Engineer: The target is a dinitrogenase iron-molybdenum cofactor biosynthesis domain-containing protein from Leptospira, possibly a single domain of it: MPILVTIRPRHKINTKELQLFIKTENLTNISISKFQILFFAIDQQKQILIPEDRKTPELICSIEKKIQPNVIIKCHVGPFTYTNLWSSIQIQSISFTTEDQIRHVISEADLDDVTVWL

The starting binder is a nanobody: QVKLQESGGGLVQPGESLTLSCAVSVRIDDKSSVGWYRQAPGKQREMVASIRRSGRIIYLDSVKGRFTVSRDNTKNTVKLQMNSLKPEDTAIYYCNAVFFETIDRQPYWGQGTQVTVSS

Computed backbone of the complex, before any changes:
Amino acid sequence: MPILVTIRPRHKINTKELQLFIKTENLTNISISKFQILFFAIDQQKQILIPEDRKTPELICSIEKKIQPNVIIKCHVGPFTYTNLWSSIQIQSISFTTEDQIRHVISEADLDDVTVWL
Amino acid sequence: QVKLQESGGGLVQPGESLTLSCAVSVRIDDKSSVGWYRQAPGKQREMVASIRRSGRIIYLDSVKGRFTVSRDNTKNTVKLQMNSLKPEDTAIYYCNAVFFETIDRQPYWGQGTQVTVSS
């Protein structure tokens, strides 16, 4: 398990406002950089939502600086306002670069092992 | 409607043990993640122990070696064995489940059970 990502929504589900607070812990013994997590907000009809002031649905949190082993770094998404109520949030990708300059993407099958929703 | 019901909380002395149990009203299997969270007064909720759908188990660092989470899919129960309890473990403990059969991966929570470790 190379990382642990903790996600805390600020707002209750089934509302029009969304803000996420994200903590990322580097569990490897090497530094990582260029951490990125990408989400979509989903309504009760399972449609992907687009924030009112945007043309695209992607919610992105990025950390460009290096994250040393066993260090926790925070980022956040939003606040956003939607026309419709969001009911869930789907992670599309989690990626980061290790100090050997290799880009890693967490597979869909592994997302449950590396993420905790609060 | 998915319902989770915790039991087993109480008042104990430091060093004692408790077993928390959570009854889940629907089938839990390898398509679900289950676990235990806690919230002390004035603090944010934190994950204590979780069984991921892969079978991997994640523990909060401060409870490793003292707490053991398990599930019994035939009885639809999730348990937390809490040994060597400390005053810092005082909190309301919540059972949690996430089901991955649909795109809606919303967590379900129980009502909570109080654990108090006297100082």

With each chain numbered sequentially, where do they meet?

Analyst: The nanobody's CDR loops gather around the target's helical Asp112 and Asp113, while its framework meets the target's Arg8, Val116, Trp117 and Leu118. All structures and binding changes here are computed, not measured, and reflect how a structure prediction model rates each variant's interface.

Engineer: The first round is Asp104Thr in CDR3, where the aspartate only grazes the target's Ser87 and Ser88. What happens?

Analyst: The modelled interaction gets much stronger, and this variant becomes the current lead. Thr104 just brushes the target's Ser88. Elsewhere, binder Arg53 gains a salt bridge to target Asp112, and binder Arg105 trades its salt bridge with target Glu108 for packing against Trp117. Removing a negative charge may let the loops settle differently.

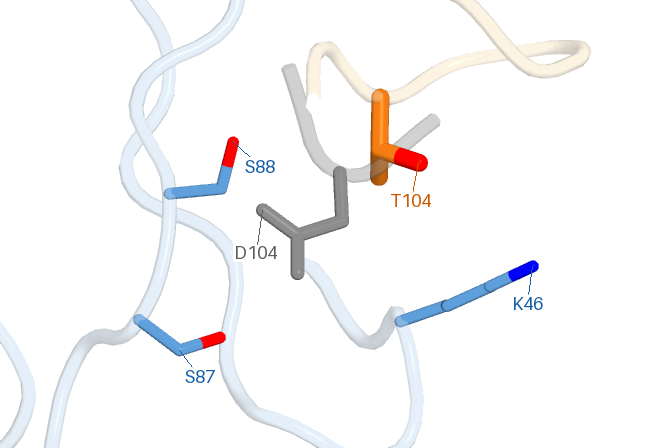
Asp104Thr near target Lys46, Ser87 and Ser88, with the old side chain gray, the new one orange and target residues blue. These views use one predicted model apiece and draw its polar contacts as dashes; some don't hold up in repeat predictions, and the text doesn't count them.

Engineer: What about Arg52Ser with Phe100Ala? Arg52 forms a salt bridge with the target's Asp112, lies against Asp112 and Asp113, and hydrogen-bonds to the backbone of Asp112 and Thr115. Phe100 also rests on Asp112.

Analyst: Predicted binding is far weaker, and no reliable pose emerges. Losing the arginine's network is a plausible cause, but the two substitutions cannot be separated.

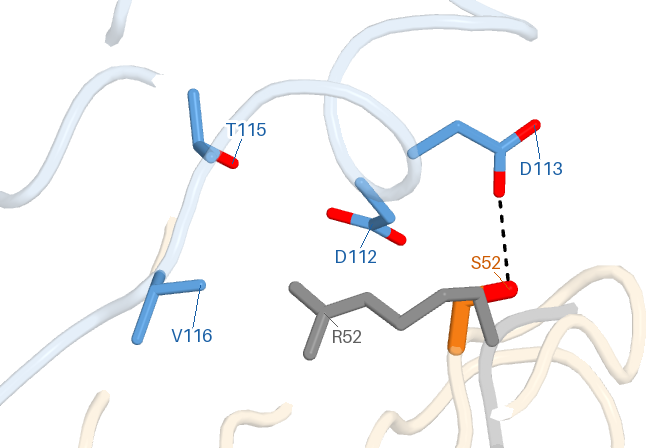
Arg52Ser with target Asp112, Asp113, Thr115 and Val116.

Engineer: Pro107 in CDR3 has no consistent contact with the target. How does Pro107Gln fare?

Analyst: The modelled interaction is essentially unchanged, so proline stays. Gln107 skims the target's Trp117, and the backbone of binder Arg105 gains a hydrogen bond to target Ser88. These additions apparently count for little.

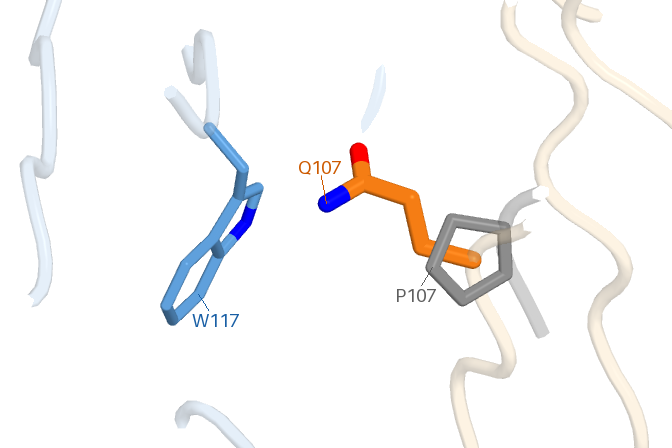
Pro107Gln beside target Trp117.

Engineer: Ser54 in CDR2 hydrogen-bonds to the target's Asp113. What does Ser54Asp do?

Analyst: It weakens the modelled interaction greatly, leaving the nanobody's placement uncertain. Aspartate removes a hydrogen-bond donor and brings a negative charge that Asp113 probably repels.

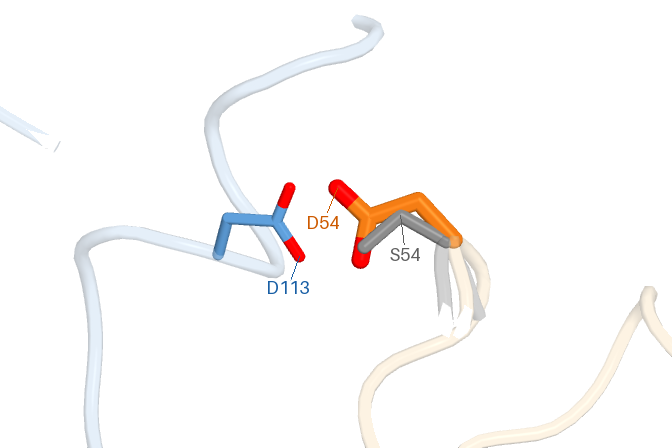
Ser54Asp near target Asp113, with the variant laid onto the earlier design's pose.

Engineer: This round pairs Ser33Asn in CDR1 with Ile103His in CDR3. In the current lead, Ser33 hydrogen-bonds to the target's Asp112, and Ile103 lightly touches its Lys46 and Gln90.

Analyst: The computed interaction gets much weaker. Asn33 bonds to the backbone of target Asp112, His103 grazes target Glu108, and the pose shifts. Among other rearrangements, binder Tyr37 loses its hydrogen bond to the target's Trp117 backbone, and binder Arg52 no longer packs against Asp112. A larger residue at 33 may displace the binder, though the histidine could also contribute.

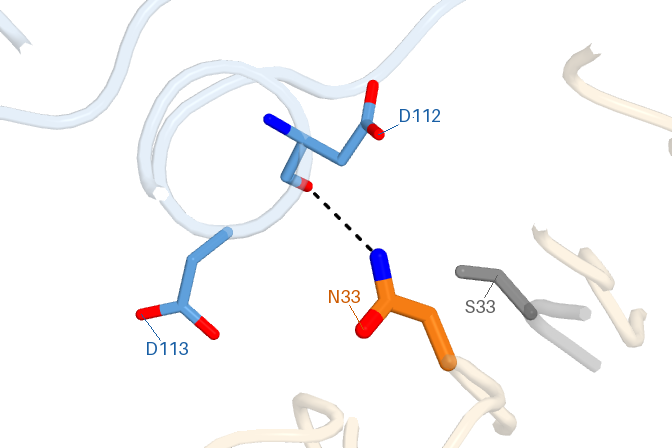
Ser33Asn with target Asp112 and Asp113.

Engineer: And Glu101Met with Arg105Ala, both in CDR3? Glu101 has a salt bridge to the target's Lys46, and Arg105 lies against its Trp117.

Analyst: Modelled binding drops sharply, and the complex has no dependable arrangement. The pair removes both a charge partner and a long packing side chain, and either loss could matter.

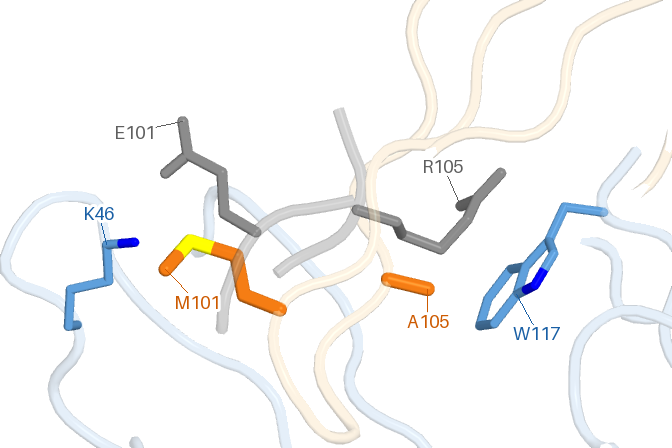
Glu101Met and Arg105Ala with target Lys46 and Trp117.

Engineer: Next come Phe100His and Ile103Tyr. Phe100 sits against the target's Asp112, while Ile103 just reaches its Lys46 and Gln90.

Analyst: Together they make the modelled interaction far weaker. His100 keeps the packing and adds a hydrogen bond to Asp112, and the Tyr103 backbone bonds to Gln90, but binder Arg53 loses its salt bridge to Asp112. The new hydrogen bonds may be poor compensation for that charge pair.

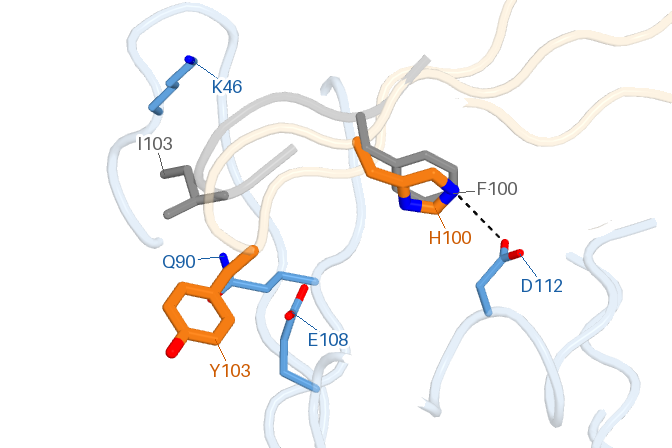
Phe100His and Ile103Tyr with target Lys46, Gln90, Glu108 and Asp112.

Engineer: What does Ser54Ala do at the serine that bonds to the target's Asp113?

Analyst: The predicted interaction is much weaker, with no trustworthy pose. Alanine is small and uncharged, so this suggests that the hydroxyl itself matters, and that repulsion need not be the whole explanation for Ser54Asp.

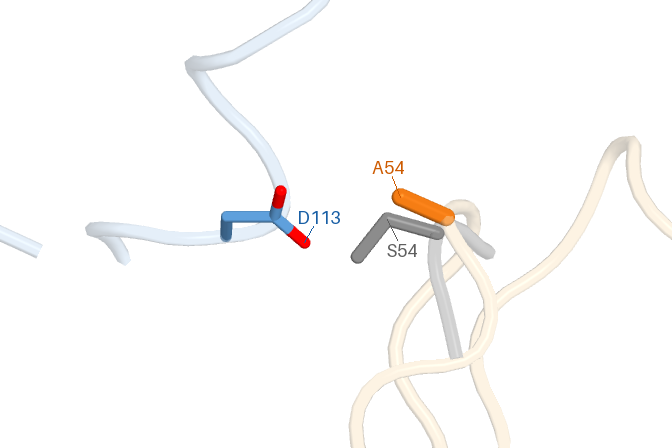
Ser54Ala beside target Asp113.

Engineer: Arg105Leu changes the residue resting on the target's Trp117. What follows?

Analyst: A large loss in modelled binding, and the nanobody cannot be placed with confidence. Leucine is hydrophobic but lacks arginine's reach and flat, positively charged tip, which may suit the tryptophan ring.

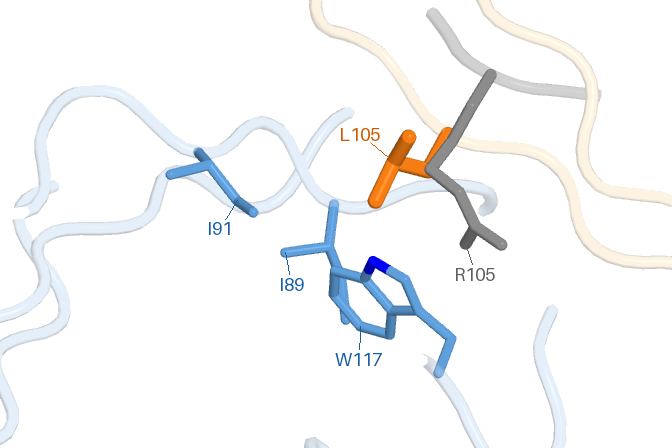
Arg105Leu with target Ile89, Ile91 and Trp117.

Engineer: Arg53 in CDR2 meets the target's Asp112 through a salt bridge, packing and a hydrogen bond from its own backbone. How does Arg53Tyr compare?

Analyst: The modelled interaction weakens a great deal, and no clear binding geometry remains. Tyrosine offers bulk but no positive charge, so the missing salt bridge is a likely cause.

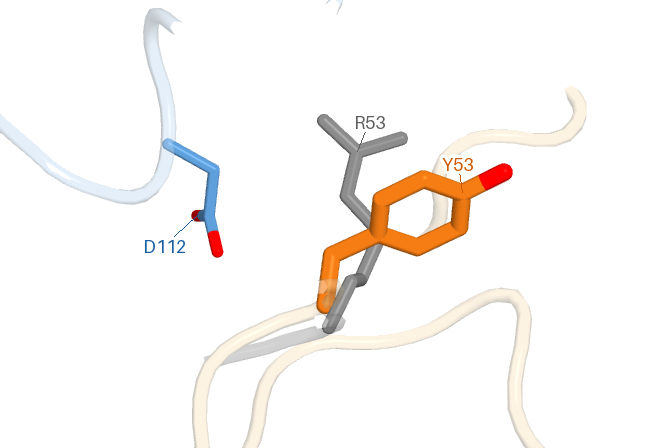
Arg53Tyr beside target Asp112.

Engineer: And Arg53Asn, a smaller polar residue at that same contact with the target's Asp112?

Analyst: Predicted binding is again far weaker, and the pose is unresolved. With an aromatic ring and an amide both falling short, this position seems to need arginine's charge and length.

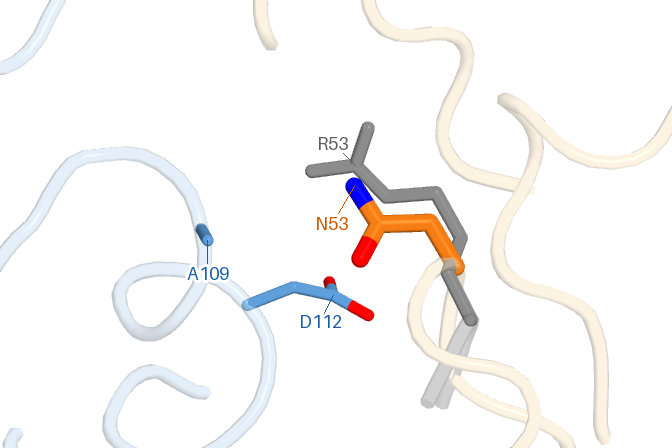
Arg53Asn with target Ala109 and Asp112.

Engineer: Ser33Gln replaces the serine that hydrogen-bonds to the target's Asp112. What is the result?

Analyst: The modelled interaction gets weaker. Gln33 still bonds to Asp112 and packs against it, and binder Arg56 gains a salt bridge to target Asp113. However, binder Arg52 loses its salt bridge and packing with Asp112, binder Tyr37 loses its bond to target Trp117, and binder Asp61 approaches the like-charged target Glu25. The longer side chain probably crowds Arg52 away from their shared partner.

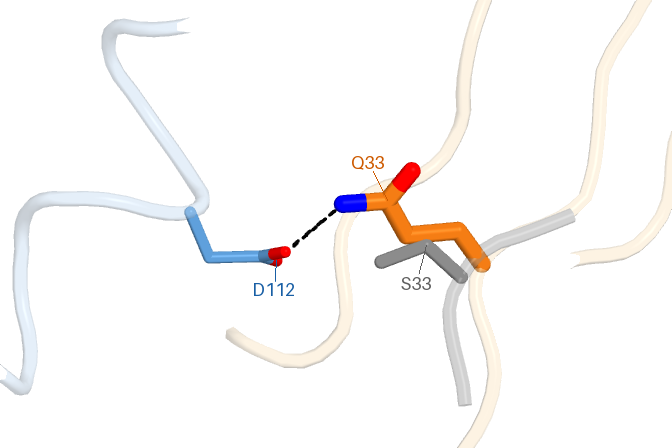
Ser33Gln beside target Asp112.

Engineer: Now Arg52Ser comes with Arg56Lys. Arg52 engages the target's Asp112, Asp113 and Thr115, and Arg56 leans on its Met1 and Asp113.

Analyst: The computed interaction becomes much weaker, without a convincing pose. Both variants containing Arg52Ser behave this way, which points toward Arg52, although that substitution never appears alone.

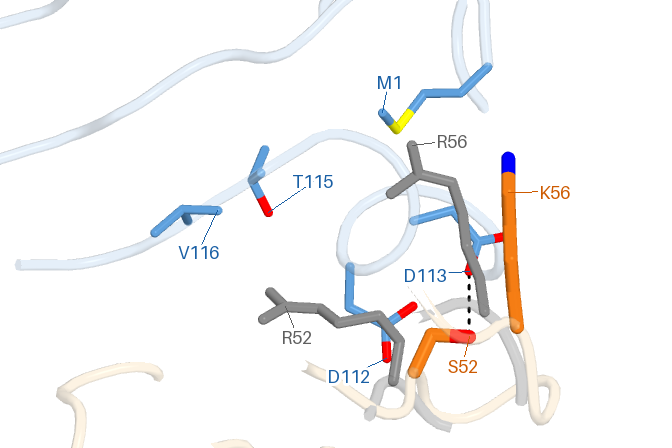
Arg52Ser and Arg56Lys with target Met1, Asp112, Asp113, Thr115 and Val116.

Engineer: Arg105Phe puts an aromatic ring where arginine meets the target's Trp117. How does it do?

Analyst: Modelled binding weakens markedly. Phe105 nestles against the target's Ile91, Leu111 and Trp117, and CDR3 gains backbone hydrogen bonds to target Ile89 and Ile91. Meanwhile, binder Gln44 and Arg45 let go of target Arg8, and binder Arg52 stops packing against Asp113. A closer local fit may come at the expense of the rest of the interface.

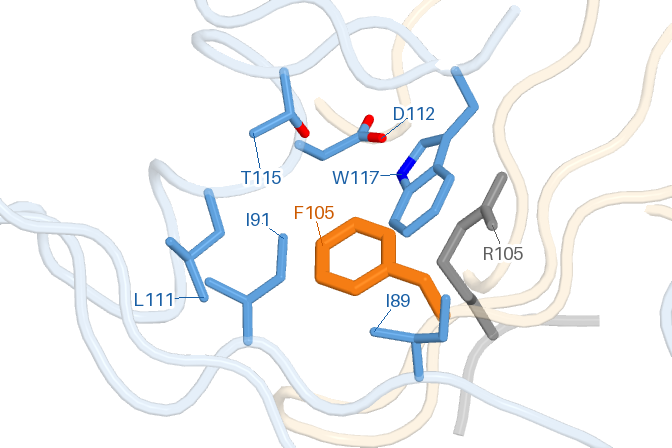
Arg105Phe with target Ile89, Ile91, Leu111, Asp112, Thr115 and Trp117.

Engineer: What about Thr102Gly with Ile103Leu in CDR3? Thr102 makes no lasting target contact, and Ile103 grazes the target's Lys46 and Gln90.

Analyst: The modelled interaction gets stronger, and both substitutions join Asp104Thr in the current lead. Gly102 also has no stable contact, while Leu103 packs against the target's Gln90 and Glu108. Glycine's flexibility may help the loop turn, or leucine's shape may fit better, but neither can take the credit alone.

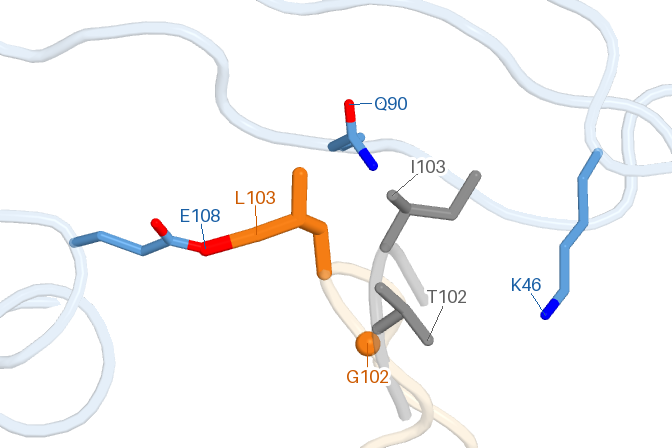
Thr102Gly and Ile103Leu with target Lys46, Gln90 and Glu108.

Engineer: On that lead, Arg105Leu is paired with Pro107Gln. Arg105 still rests on the target's Trp117, and Pro107 has no regular partner.

Analyst: The predicted interaction is far weaker. Leu105 retains packing with Trp117 and Gln107 brushes it, but binder Arg53 loses its salt bridge to target Asp112, and binder Arg56 comes off target Asp113. The earlier single substitutions make leucine the likelier cause, suggesting that hydrophobic contact at 105 is not enough.

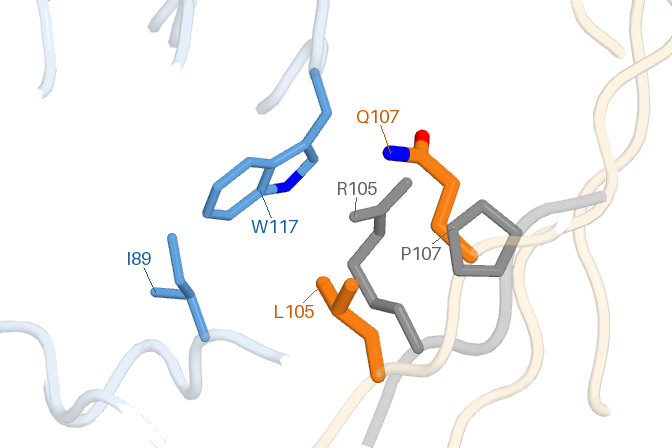
Arg105Leu and Pro107Gln with target Ile89 and Trp117.

Engineer: How do Phe100Ser and Glu101Leu fare? Phe100 covers the target's Asp112, and Glu101 pairs with its Lys46.

Analyst: They weaken the modelled interaction substantially, and no pose is well supported. The loss of the ring, the salt bridge or both could be responsible.

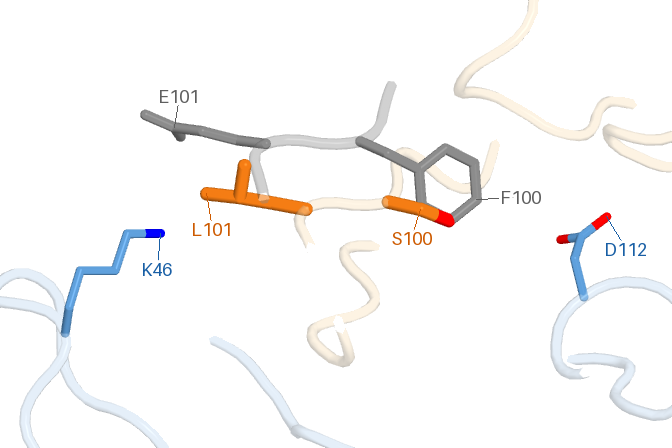
Phe100Ser and Glu101Leu with target Lys46 and Asp112.

Engineer: Which design comes out best overall?

Analyst: The one carrying Asp104Thr, Thr102Gly and Ile103Leu. Its interface is confidently predicted, and its modelled interaction is much stronger than that of the start. Its sequence is: QVKLQESGGGLVQPGESLTLSCAVSVRIDDKSSVGWYRQAPGKQREMVASIRRSGRIIYLDSVKGRFTVSRDNTKNTVKLQMNSLKPEDTAIYYCNAVFFEGLTRQPYWGQGTQVTVSS

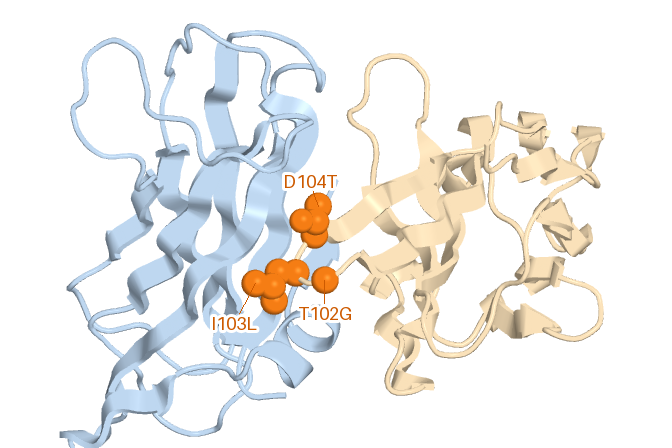
The whole final complex, with the target pale blue, the binder pale orange and the side chains that differ from the start as orange spheres.

Engineer: So what does this target want from a binder?

Analyst: The predictions favor positive charges and small hydrogen-bond donors around the target's Asp112 and Asp113. On the binder, that means Arg53, Ser33 and Ser54, and probably Arg52. They also favor arginine at 105 against the target's Trp117. Binder Phe100 on target Asp112 and binder Glu101 opposite target Lys46 look worth keeping, though that evidence comes only from paired substitutions. The framework's Tyr37, Gln44, Arg45 and Met47 hold the target's Arg8 and its end from Val116 to Leu118, but their preferences are untested.

The predicted gains lie in CDR3 positions 102 to 104, with a neutral threonine at 104 and the glycine and leucine pair before it. The changes to avoid are enlarging Ser33, removing the Ser54 hydroxyl, and replacing Arg53 or Arg105 with uncharged residues. New local contacts deserve caution when they cost established ones, especially the salt bridges to the target's Asp112.